Target: a bacterial DUF2071 domain-containing protein.

Target sequence: MQVAYFNGYARWTYLTTPFFMAMPGFHVTEIEPWKEGSEIWRGLRVRFPPSIASHSAEQEFYFGPDHLLRRHDYRLEIGGGTPIAQYVHDIVEADGFRFPSKRRAFPRGPGSKAIRDLLLISIDLSDFHVEKFAG

Starting minibinder: RALALERIEDGGFLSIWAKMSQEILIPEPGEPPELIKAQAVIAVLLERPGDDDDDDDDRRRRLYRRLRRRAPRGAEELGDEDAEVEIFVIRLR

All structures and binding effects here are computed, and none has been measured.

## Variant 1

Q: Binder loop residue R93 rests against target P24. If R93->F is made, is binding predicted to suffer?

A: No, it is predicted to hold about steady. Phenylalanine only grazes target A22 and P24, so its ring probably gains little burial. The starting design remains the current lead.

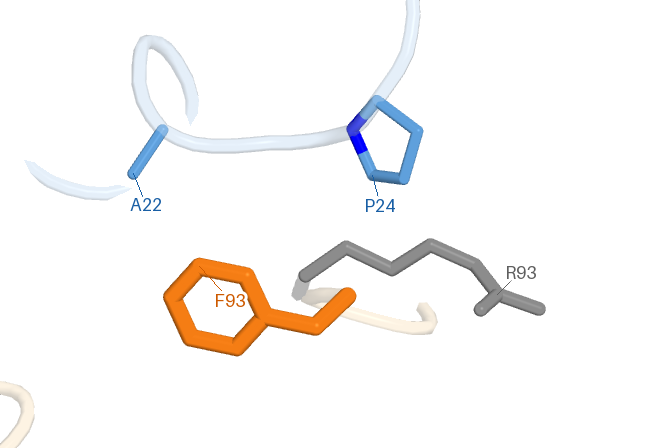
R93->F beside target A22 and P24, with the old side chain gray, the new one orange and target residues blue. Here and below, any dashes link polar atoms that lie close in one sampled model; only those that persist from model to model count as bonds in the text.

## Variant 2

Q: L14, in the binder's first strand, nestles against target F97, V130 and K132. Real talk, is L14->N bad news for binding?

A: Yes, predicted binding suffers, and the mutation is dropped. No reliable bound arrangement emerges. A polar amide is probably a poor substitute for leucine against this largely nonpolar patch.

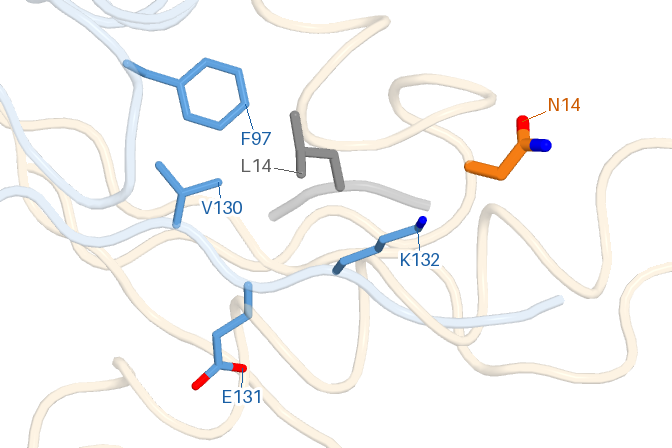
L14->N overlaid on the earlier pose, near target F97, V130, E131 and K132.

## Variant 3

Q: Binder loop residue R1 touches target P18 and H67. In the first strand, F13 lies against target F133 and shares a backbone hydrogen bond with it, while S21 bonds likewise to target D124. Predict the consequence of R1->N, F13->L and S21->F for target engagement.

A: Weaker engagement is predicted, so the lead stands. The complex becomes uncertain. Losing the aromatic pairing with target F133 could matter, but no single mutation can be blamed.

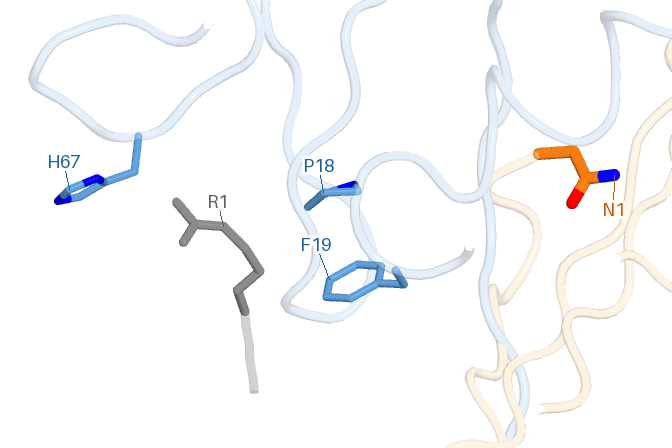
R1->N overlaid on the earlier pose, near target P18, F19 and H67.

## Variant 4

Q: W17, in the binder's first strand, meets target H129 through both its ring and a backbone hydrogen bond. Does W17->I give better predicted affinity than the current lead has?

A: Yes, predicted affinity is better, and this becomes the lead. The backbone bond survives without the ring contact. Isoleucine branches at its beta carbon and favors strands, which may steady the pairing.

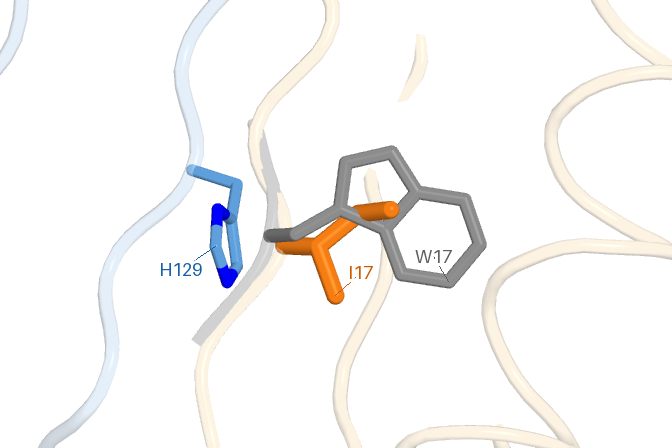
W17->I beside target H129.

## Variant 5

Q: G12, in the binder's first strand, brushes target F133, A134 and G135. I only have budget for variants predicted to improve binding. Does G12->P qualify?

A: It doesn't; predicted binding goes down, and glycine stays. The variant has no dependable placement on the target. Proline restricts the backbone and lacks an amide hydrogen, so it may distort the strand's start.

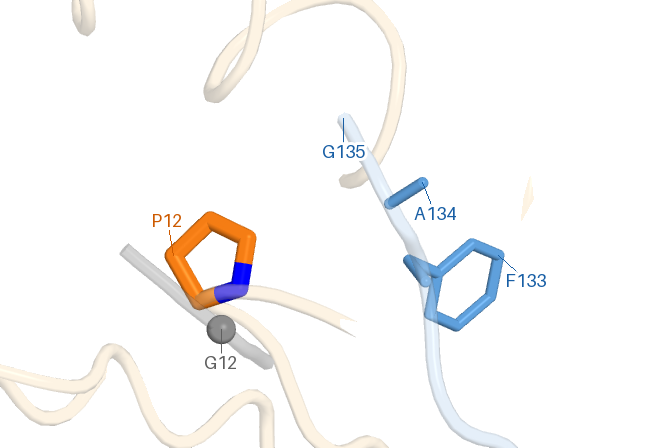
G12->P near target F133, A134 and G135.

## Variant 6

Q: E23, in the binder's first strand, forms a backbone hydrogen bond with target S122. If E23->T is made, is binding predicted to suffer?

A: Yes, predicted binding suffers badly, and the lead is unchanged. No convincing complex forms. Threonine can make the same backbone bond, so the contacts don't explain the loss.

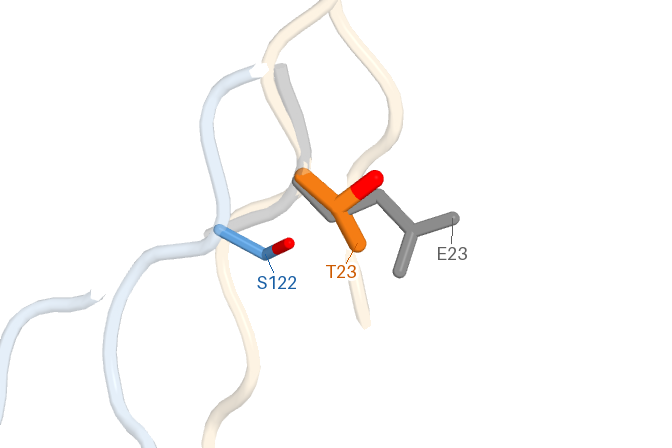
E23->T beside target S122.

## Variant 7

Q: E84, in the binder's third strand, only skims target A4 and R11. Real talk, is E84->R bad news for binding?

A: No, good news: predicted binding rises, and the lead takes the mutation. Arginine makes no lasting target contact, and it brings positive charge near target R11, so the interface doesn't account for the gain.

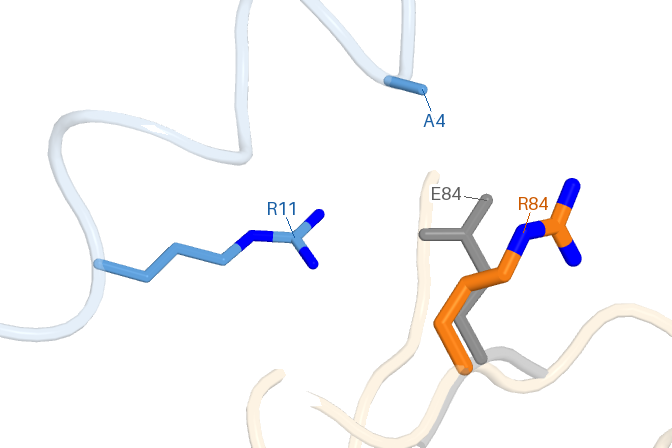
E84->R near target A4 and R11.

## Variant 8

Q: Binder R1 now just grazes target P18. In the first strand, M20 sits among target R11, Y14, I123 and L125, and S21 bonds to the backbone of target D124. Predict the consequence of R1->F, M20->F and S21->Y for target engagement.

A: Much weaker engagement is predicted, and all three are discarded. The binding mode is unresolved. A rigid ring may not fit where flexible methionine does, though the other mutations could also be responsible.

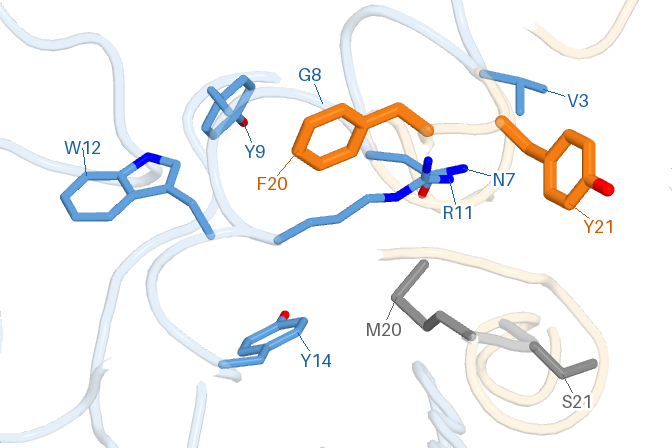
M20->F and S21->Y overlaid on the earlier pose, near target residues including R11, W12 and Y14.

## Variant 9

Q: Q22, in the binder's first strand, leans on target I123. E86, in its third, lies against target R11 and forms a salt bridge with it. Do Q22->N and E86->I give better predicted affinity than the current lead has?

A: No, predicted affinity is far poorer, so neither is kept. The model finds no trustworthy complex. Isoleucine cannot form the salt bridge and asparagine has less reach than glutamine; either could contribute.

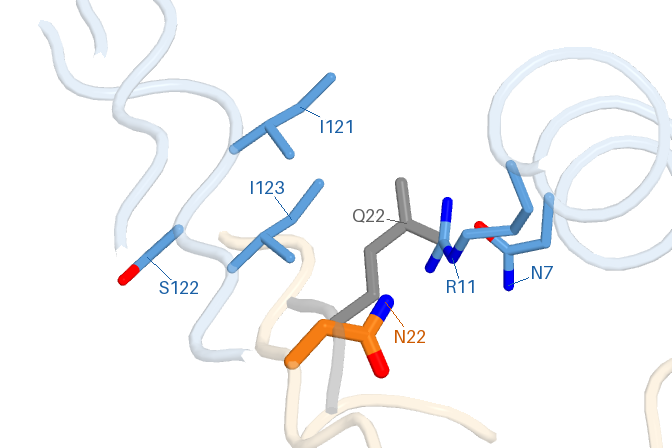
Q22->N near target N7, R11, I121, S122 and I123.

## Variant 10

Q: In the binder's first strand, I16 contacts target L15, F99 and V130, while E23 pairs with the backbone of target S122. My budget covers only predicted improvements. Does I16->H with E23->S qualify?

A: It doesn't; predicted binding drops sharply, and the lead stays. Placement on the target is uncertain. Polar histidine probably suits that greasy patch poorly, but replacing E23 was already costly alone.

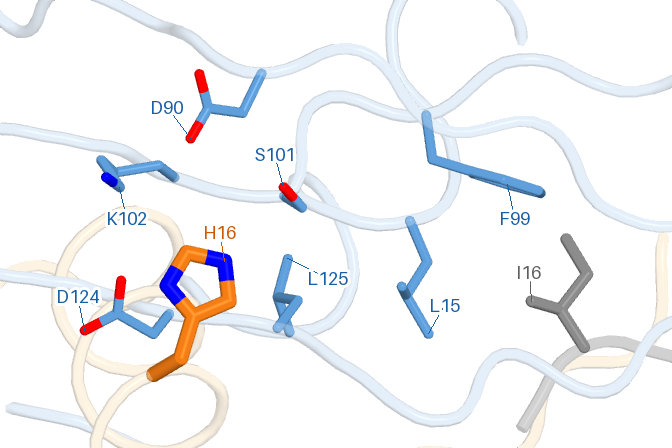
I16->H overlaid on the earlier pose, near target residues including L15, F99 and L125.

## Variant 11

Q: Binder E23 still has its backbone hydrogen bond to target S122. If E23->R is made, is binding predicted to suffer?

A: Yes, heavily in the prediction, so glutamate stays. No reliable pose results. Threonine, serine and arginine all remove a negative charge, which may matter, although no target contact explains why.

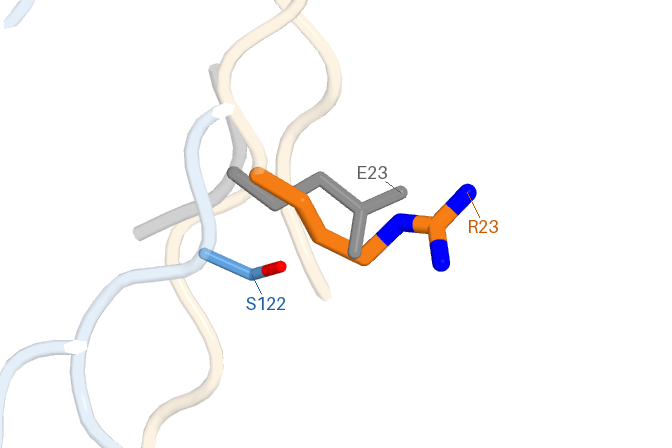
E23->R beside target S122.

## Variant 12

Q: I24, in the binder's first strand, rests on target F6. Real talk, is I24->L bad news for binding?

A: Yes, predicted binding suffers greatly, and isoleucine is retained. The complex cannot be modelled with confidence. Leucine is similarly nonpolar but branches farther from the backbone, suggesting that shape or strand preference matters here.

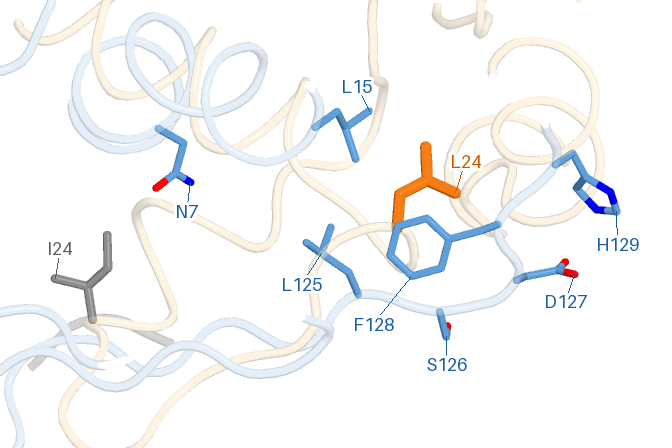
I24->L overlaid on the earlier pose, with target residues including N7, L15 and L125.

## Variant 13

Q: Binder S21 pairs with the backbone of target D124, while L35, in the second strand, has no persistent target contact. Predict the consequence of S21->T and L35->Y for target engagement.

A: Stronger engagement is predicted, and both enter the lead. T21 keeps the backbone bond, and Y35 adds a hydrogen bond to the backbone of target L119. Binder V44 gains contact with target W12, while binder I24 loses its contact with target F6 in this model. The added bond or threonine's strand preference may help, but their shares are unknown.

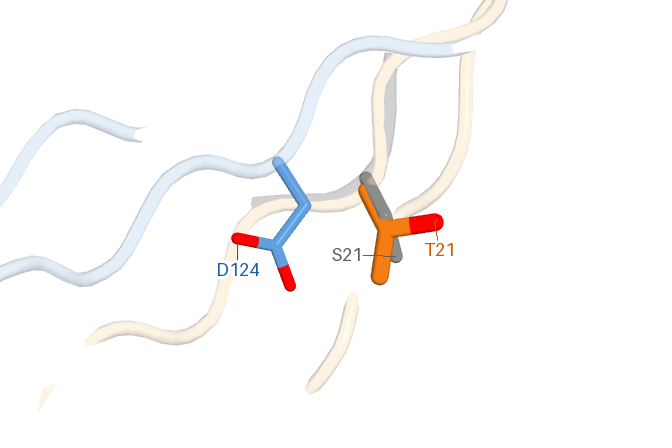
S21->T beside target D124.

## Variant 14

Q: L63, in the binder's helix, lies against target F133. Does L63->E give better predicted affinity than the current lead has?

A: No, predicted affinity is poorer, so leucine stays. Glutamate still touches target F133, but binder E9 loses contact with target A134. A charged group is probably a worse neighbor for the nonpolar ring.

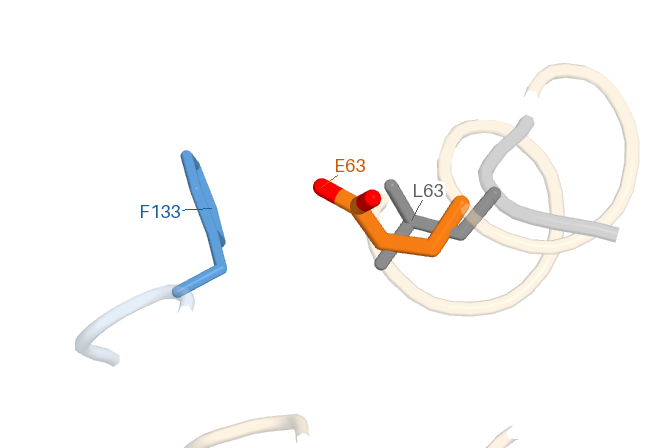
L63->E beside target F133.

## Variant 15

Q: Binder L3, in a loop, and G74, in the helix, make no lasting target contacts. First-strand S15 shares a backbone hydrogen bond with target E131. I can only fund predicted improvements. Does combining L3->Q, S15->T and G74->M qualify?

A: It qualifies; predicted binding goes up, and all three join the lead. Q3 still has no steady contact. T15 keeps its bond and also touches target F133, while M74 reaches target D127 and H129. Binder R70 trades its salt bridge with target E131 for packing and a hydrogen bond with target H129. The extra contacts plausibly help, though no mutation is tested alone.

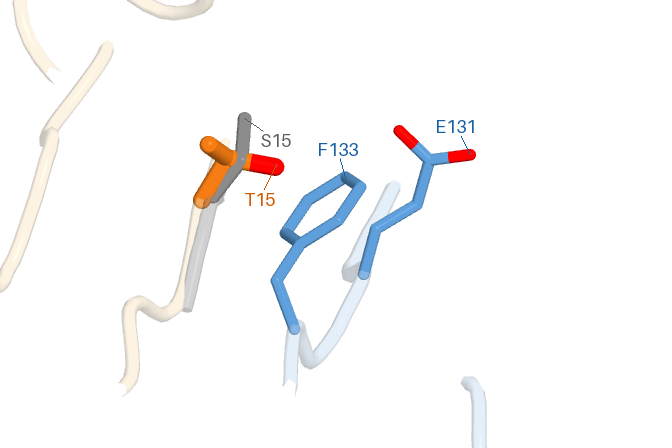
S15->T beside target E131 and F133.

## Variant 16

Q: In the current lead, binder I24 contacts target F6 and I121. If I24->T is made, is binding predicted to suffer?

A: No, it is predicted to stay about level, and the lead is kept. Threonine only brushes target Y5, L120 and I121, while binder Q22 gains contact with target I121. Unlike leucine, threonine shares isoleucine's beta branch, which may count for more here than nonpolar contact.

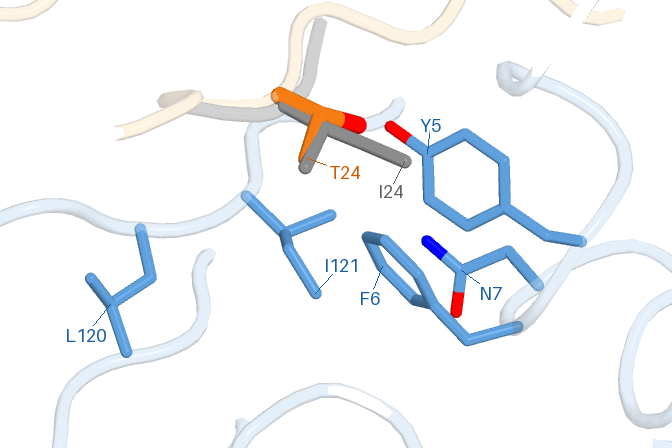
I24->T near target Y5, F6, N7, L120 and I121.

## What the predictions favor

The best design is variant 15, carrying L3->Q, S15->T, W17->I, S21->T, L35->Y, G74->M and E84->R. Its interface is confidently modelled, and it is predicted to bind far better than the start.

Final sequence: RAQALERIEDGGFLTIIAKMTQEILIPEPGEPPEYIKAQAVIAVLLERPGDDDDDDDDRRRRLYRRLRRRAPRMAEELGDEDARVEIFVIRLR

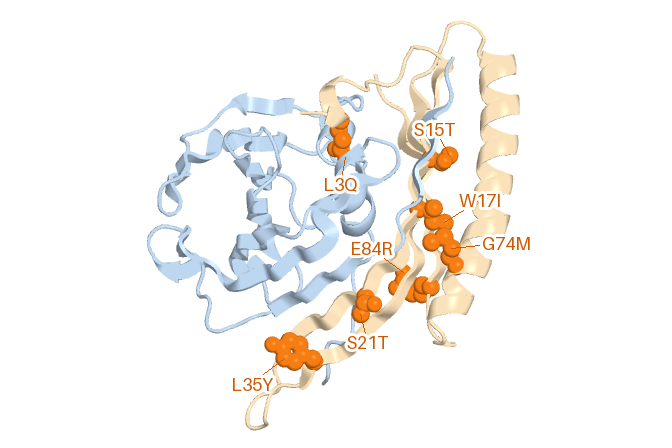
The final complex, with the target pale blue, the binder pale orange and side chains that differ from the start as orange spheres.

The predictions favor a binder strand, residues 13 to 25, paired backbone to backbone with target residues 120 to 133. Beta-branched side chains suit it: isoleucine at 17, isoleucine or threonine at 24 and, on evidence from combined mutations, threonine at 15 and 21.

Nonpolar side chains carry much of the modelled interface. Binder L14 and I16 cover target F97, F99 and V130, M20 meets target Y14, I123 and L125, and F13 and L63 flank target F133. Binder I42, V44, L46, F88 and I90 cover the target's helical surface around W12 and L15. Among polar contacts, the favored design keeps binder E86's salt bridge with target R11 and adds Y35's hydrogen bond to target L119.

The predictions argue against proline at binder position 12, polar or charged replacements at 14 and 63, leucine at 24, and giving up E23. Histidine at 16, aromatic rings at 20 or 21, and losing Q22 or E86 also warrant caution, though these appear only in combinations.